# Substitutions in a nanobody directed at a Streblomastix strix protein

The target was the Condensin complex subunit 1 C-terminal domain-containing protein from Streblomastix strix.

Target sequence: MKECNGLDSIMTLFNANINKESKDLAAISLSHLYRGQEIKDKSHKEIIAYLKTLINDPNEQIKESAKNGLQDLAGNSINKAEIEADGFAIPK

Starting nanobody, numbered sequentially rather than by an antibody scheme: QVQLQESGGGLVQAGESLRLSCAASGGTSKLLLMGWFRQAPGKEREFVASIVILIEVVYAMDFVKGRFTISRDNSKNTLYLQMNSLKPEDTAVYYCAAAGTLSRYDDARKYDYWGQGTQVTVSS

The two are predicted to dock like this:
């Protein structure tokens, strides 16, 4: 894993839910950090569920970034299974 | 149209420091990611470090750990790379890059905008 400053800060920002912009970017940033790795934080399901809500975001930059994030997470089989729960199709 | 202009490269001796700057202009409000890549002669372009704008998440390669620091001045739309304890193997053209979407931060193909590069040469 490449070094990232403030992983705990990113997780805190996501959980604080201060505003949509910060939460969106925090969730997407976490997805790239955990690229190919299982998310082990207790917020695992919440982070993935939140990312799934962003693939239809009216902001095109957020929408495309969230799709990229889900694709990166799906490189790990445990994350992929969580993403695809209830028949969710990972965007191409 | 986003434009990126690097500066601060040059010739230095091993152990010395340089600070690279990248001035961004033209529609910069749409940028979500800025970073540095480098390309040594005969090698592929290599990711160095990047920063997610607004929330300031930093990604950096292990090989520069403790020596290079990426930072950004929000008021000037300027990205910096502080390079300390330079080694001859740091010799490369350093490129500033930026993207309007977040994706794999270490994949050059995912960056939309590129500067012309600034040469850094570290002599022994």

All structures and effects on binding described here were predicted by computation, and none was measured in a laboratory.

## V57I, L102S and S103V

Combining V57I in CDR2 with L102S and S103V in CDR3 gave a large predicted loss against the starting design. Originally, binder V57 had rested against target I10 and S29, binder L102 against target I28 and S65, and binder S103 against target N68. The variant could not be placed reliably on the target. Serine may have removed useful hydrophobic surface at position 102, but its effect was not isolated. The starting design remained the current lead.

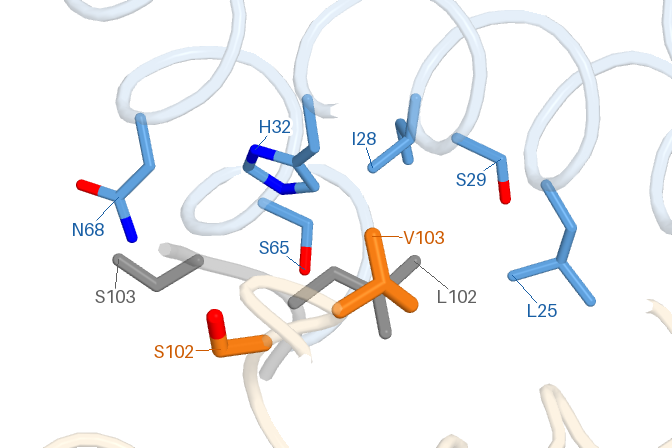
L102S and S103V, with old side chains in gray, new ones in orange and target residues, including I28, S65 and N68, in blue. The close-ups each come from a single predicted structure, whose polar contacts are dashed; only those that persist from model to model count as bonds in the text.

## L31H, L32W and G100R

The variant carrying L31H and L32W in CDR1 and G100R in CDR3 was predicted to bind more weakly and was dropped. Position 31 made no consistent contact before or after. Tryptophan kept the contact with target L25 and added target Q61, while arginine preserved the backbone hydrogen bond to that glutamine. Binder T101 gained contact with target E64, but binder L102 lost its packing against target S65. These mixed changes did not identify a cause.

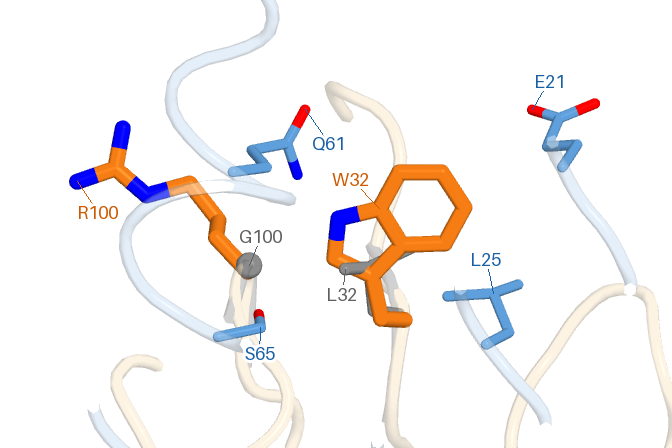
L32W and G100R beside target E21, L25, Q61 and S65.

## Y105I

Y105I, in CDR3, produced a predicted loss and was not kept. Tyrosine had lain against target K2 and H32, whereas isoleucine only grazed H32. Binder S103 acquired a backbone hydrogen bond to that histidine, and binder L102 lost packing with target S65. A shorter, branched side chain probably could not replace the broad face of an aromatic ring.

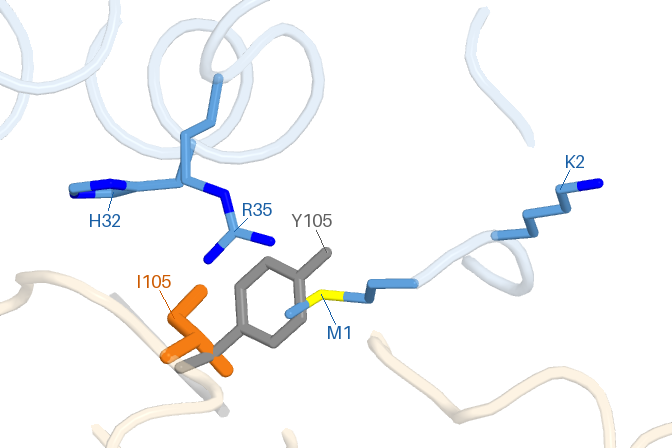
Y105I with target M1, K2, H32 and R35.

## T101N

With T101N in CDR3, predicted binding weakened, so threonine stayed. Both residues only skimmed target Q61, E64, S65 and N68, and the neighbouring binder L102 again lost its packing against target S65. The polar amide apparently found no partner on this helical surface.

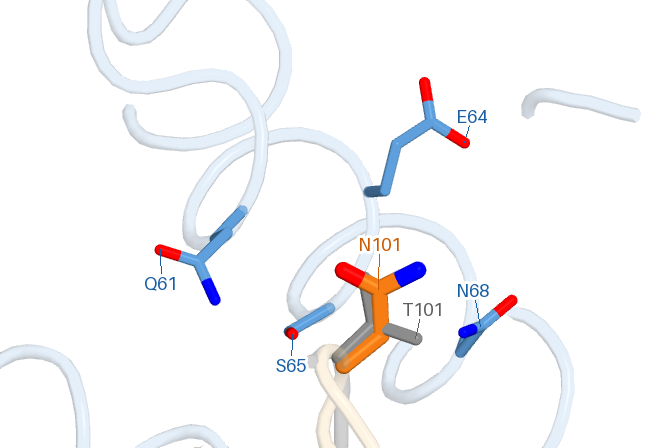
T101N facing target Q61, E64, S65 and N68.

## L102F

The CDR3 substitution L102F was predicted to bind more weakly and was discarded. Phenylalanine kept the contact with target I28, but exchanged packing against target S65 for S29 and H32. Its backbone still bonded to target S65, with H32 replacing N68 as a partner, and binder T101 met target E64. The new contacts brought no net benefit, suggesting that the ring was too bulky here.

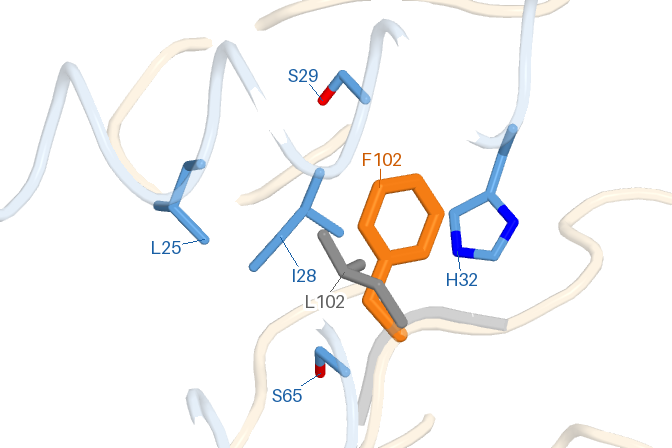
L102F among target I28, S29, H32 and S65.

## D106K

Reversing a CDR3 charge with D106K caused a large predicted loss, and the current lead stood. Aspartate had formed salt bridges with target K2 and R35; with lysine, no dependable binding arrangement emerged. A positive charge between these basic residues would plausibly turn attraction into repulsion.

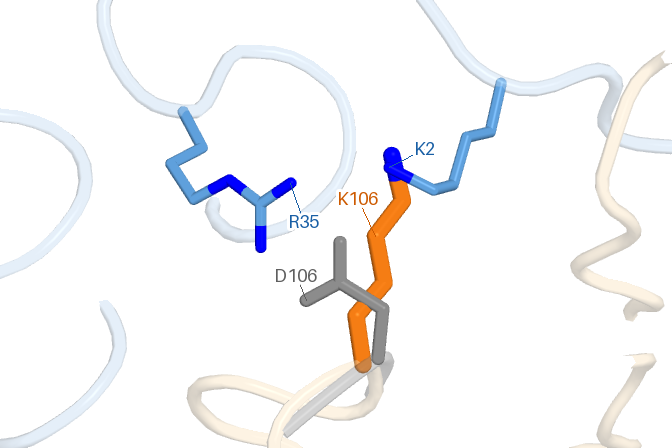
D106K, overlaid on the earlier design's pose, with target K2 and R35.

## D106Y

D106Y, at the same position, also gave a large predicted loss and was rejected. Tyrosine could not supply the salt bridges to target K2 and R35, and the nanobody's placement was again uncertain. That a neutral residue also fared poorly suggested that the negative charge itself mattered, although both replacements were bulkier too.

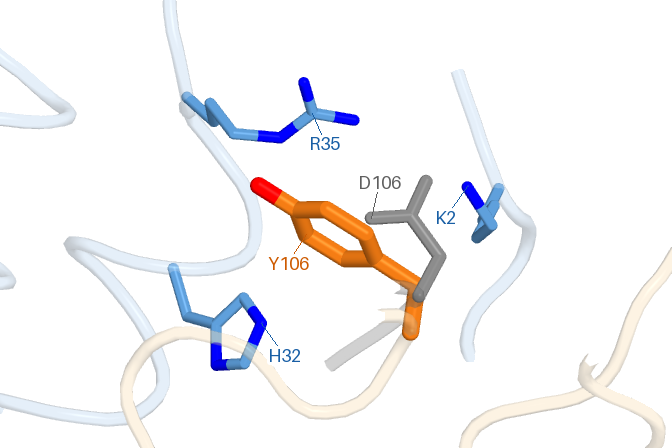
D106Y near target K2, H32 and R35.

## L54D, I55V and S103Y

Together, L54D and I55V in CDR2 and S103Y in CDR3 were predicted to weaken binding greatly, and none was retained. Binder L54 had contacted target E21 and L25, and binder I55 target L13 and L25. No reliable complex was obtained. Aspartate beside target E21, reduced cover of the target leucines, or a large ring near target N68 could each have contributed.

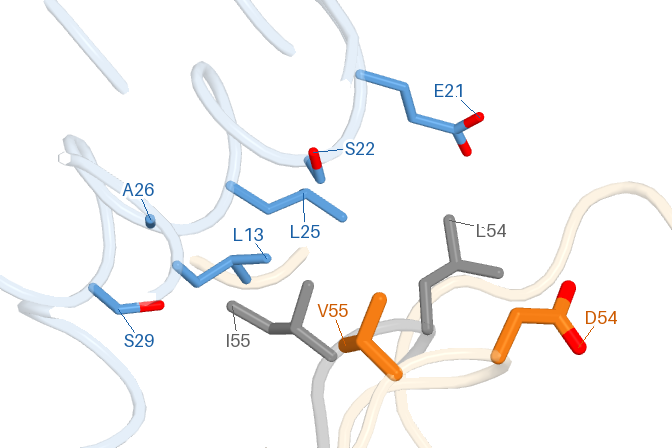
L54D and I55V with target L13, E21, S22 and L25.

## V57N, L102F and S103Q

V57N in CDR2, joined by L102F and S103Q in CDR3, brought a large predicted loss and left the current lead unchanged. The variant's contacts could not be assigned with confidence. L102F alone had been less damaging, which implicated the polar asparagine near target I10, the longer glutamine near target N68, or the combination.

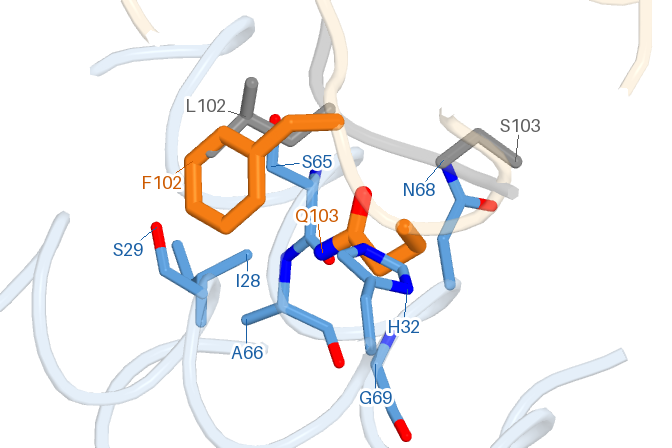
L102F and S103Q, overlaid on the earlier design's pose, with target I28, H32, S65 and N68.

## Y59W, L102A and R104K

A variant with Y59W in CDR2 and L102A and R104K in CDR3 was predicted to bind far more weakly and was set aside. Binder Y59 had touched target L33 and hydrogen-bonded to the backbone of target S29, while binder R104 had formed a salt bridge with target D72. The substitutions removed the tyrosine hydroxyl, most of the leucine side chain and the guanidinium group. Without a trustworthy model of the complex, the cause remained open.

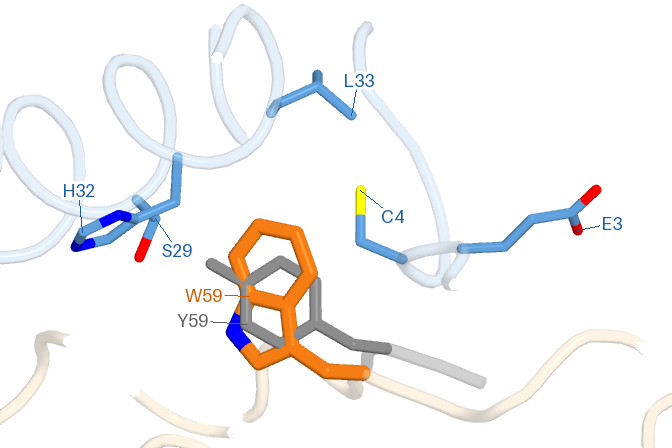
Y59W beside target E3, C4, S29, H32 and L33.

## T101V

T101V, in CDR3, yielded a predicted gain and became the current lead. Where threonine had only brushed the helix, valine settled against target E64 and S65. Valine has nearly the same shape, with a methyl in place of the hydroxyl. Taken with T101N, this suggested a preference for a compact nonpolar group, which can rest on the carbon atoms of even polar residues.

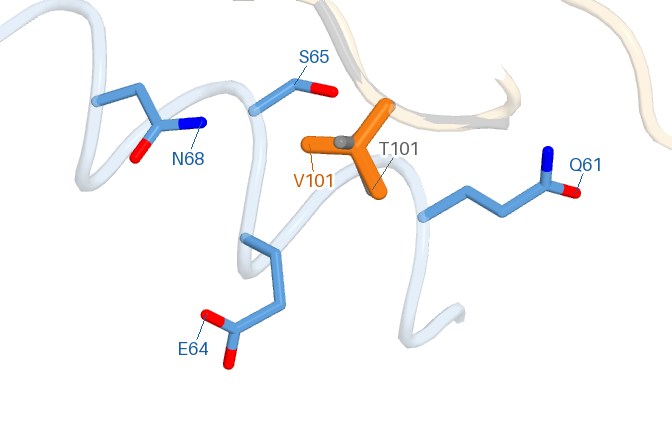
T101V facing target Q61, E64, S65 and N68.

## S103M

Adding S103M to CDR3 of the new lead resulted in a predicted loss, so it was not adopted. Methionine kept the contact with target N68 and added a backbone hydrogen bond to target H32. Elsewhere, binder L32 shifted from target L25 to Q61, and binder Y59 lost target L33. Accommodating the longer side chain may have disturbed the wider fit.

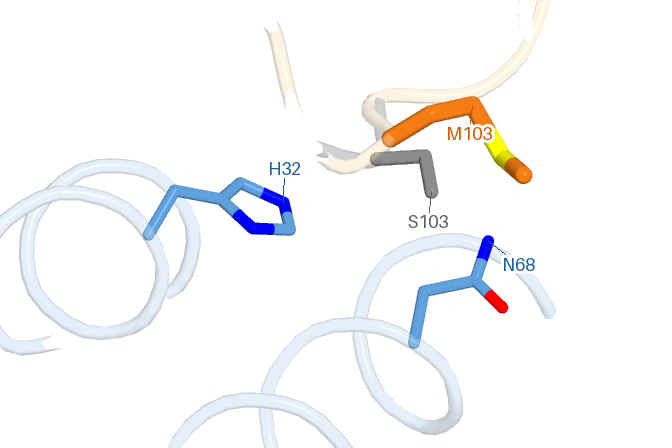
S103M with target H32 and N68.

## L102V and S103G

With L102V and S103G in CDR3, the nanobody was predicted to bind more tightly, and both joined T101V in the current lead. Valine retained packing against target I28 and the backbone bond to target S65, though it no longer packed against that serine. Both positions gave up target N68 and formed backbone hydrogen bonds to target H32. Binder K110 now bonded to target N68 and binder L32 met target Q61, while the backbone pairing of binder A60 with target E3 disappeared. Smaller residues may have let the loop seat better, but neither substitution was tested alone.

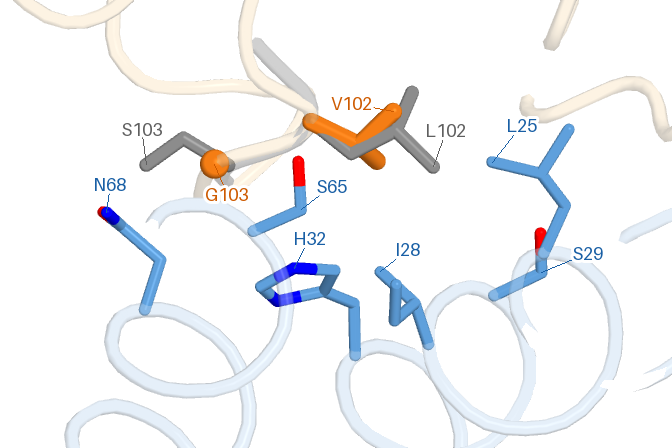
L102V and S103G among target I28, H32, S65 and N68.

## K30R

K30R, in CDR1, led to a predicted loss, and the current lead was unchanged. Arginine made the same backbone hydrogen bond to target Q61 as lysine had, so the contacts did not explain the result.

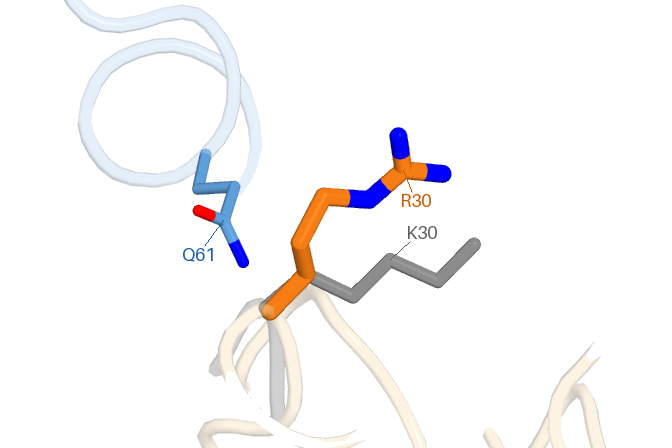
K30R next to target Q61.

## K30R, G100K and Y105F

Combining K30R with the CDR3 substitutions G100K and Y105F gave a predicted gain, and all three were carried forward. Binder R30 now formed a salt bridge with target E21, and position 100 kept its backbone bond to target Q61. In the preceding lead, binder Y105 had touched target H32 and hydrogen-bonded to target R35; phenylalanine lost that bond but nestled against target S29, H32 and L33. Binder Y59 gained contact with target K2 and lost its bond to target S29. Broader ring packing and the salt bridge were both plausible contributors, although any benefit of K30R evidently depended on its companions.

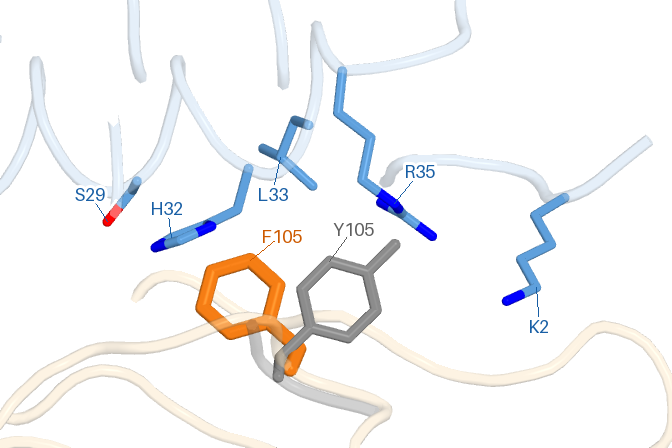
Y105F with target K2, S29, H32, L33 and R35.

## R104S

The R104S variant, altered in CDR3, was predicted to bind more weakly and was dropped. Arginine had lain against target R35 and D72, forming a salt bridge with the latter. Serine offered only a hydrogen bond to target D72, while binder V102 gained a backbone bond to target N68. Arginine's reach and charge apparently outweighed any repulsion from target R35.

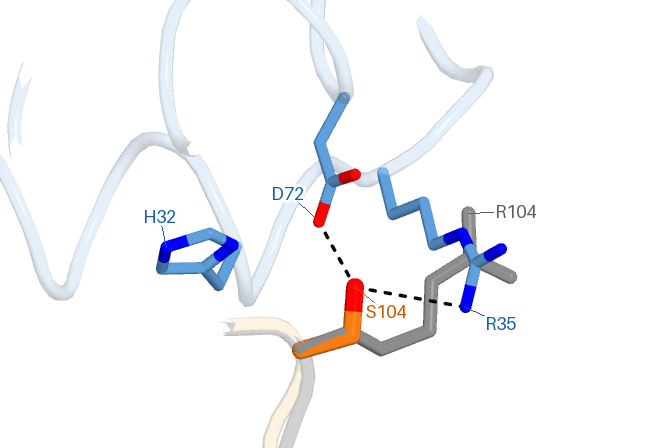
R104S near target H32, R35 and D72.

## R104A

A predicted loss also followed R104A, and arginine was retained. Alanine touched target R35 but lost target D72. New hydrogen bonds from binder Y59 to the backbone of target M1, and from the binder V102 backbone to target N68, did not compensate. This supported the inference that the long, basic side chain was useful.

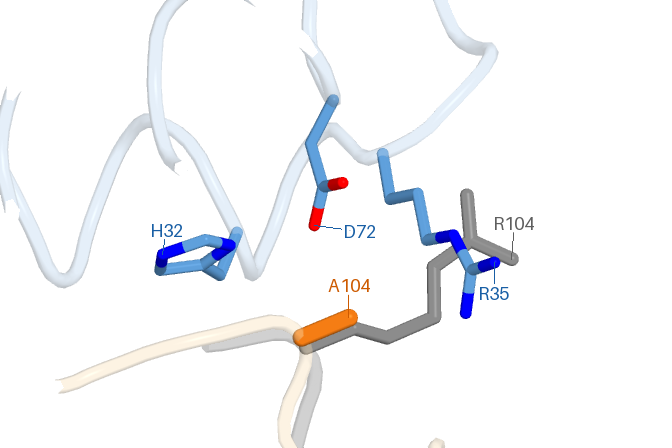
R104A near target H32, R35 and D72.

## R30H, F105N and D106A

R30H in CDR1, with F105N and D106A in CDR3, produced a large predicted loss and was not kept. Histidine lost the salt bridge to target E21, asparagine kept target H32 but lost S29 and L33, and alanine lost the salt bridge to target R35. Neighbouring contacts also rearranged, with binder R104 leaving target R35 and the binder V102 backbone switching from target H32 to N68. Losing charge pairing and aromatic packing together probably explained the outcome, though their shares could not be separated.

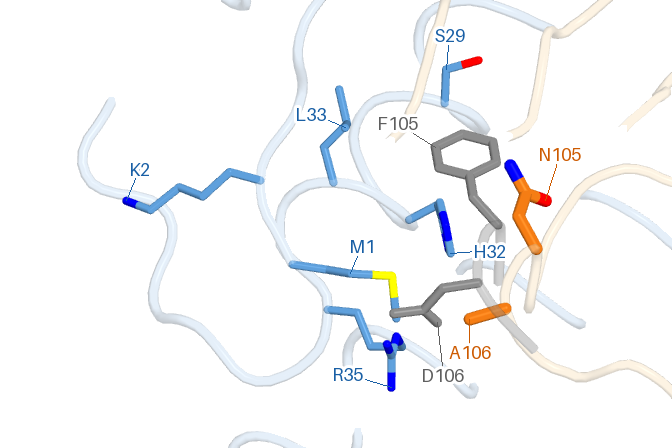
F105N and D106A with target K2, S29, H32, L33 and R35.

## The final design and what the predictions favored

The best design carried K30R, G100K, T101V, L102V, S103G and Y105F. It had a confidently modelled interface and was predicted to bind far more tightly than the starting nanobody.

Final sequence: QVQLQESGGGLVQAGESLRLSCAASGGTSRLLLMGWFRQAPGKEREFVASIVILIEVVYAMDFVKGRFTISRDNSKNTLYLQMNSLKPEDTAVYYCAAAKVVGRFDDARKYDYWGQGTQVTVSS

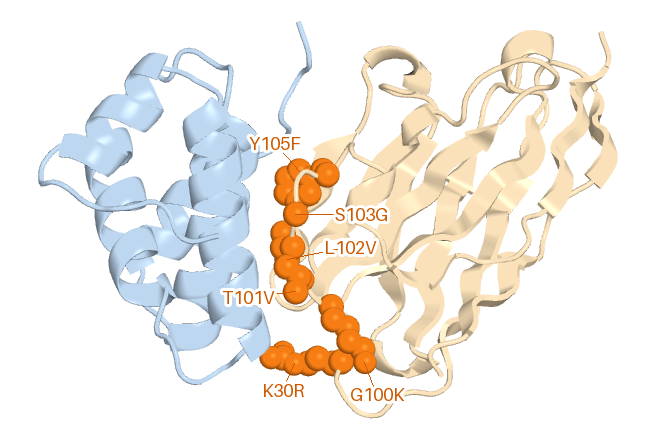
The final complex, with the target in pale blue, the binder in pale orange and side chains that differ from the start as orange spheres.

The predictions favored a CDR3 that was compact where it crossed the target's helices: valine at 101 against target E64 and S65, and valine at 102 against target I28, paired with glycine at 103. Further along, they favored arginine at 104 for target D72, an aromatic ring at 105 for target S29, H32 and L33, and aspartate at 106 for target R35.

In CDR2, hydrophobic L54, I55, V57 and Y59 covered target I10, L13, L25 and L33, although these binder positions were changed only in combinations. Binder R30 and K100 held target Q61 through backbone bonds, and R30 paired with target E21 only in the combined variant.

The predictions disfavored a polar amide at 101, added bulk at 102 or 103, a shortened side chain at 104 and removal of the ring at 105. Among single substitutions, replacing binder D106 brought the largest predicted losses.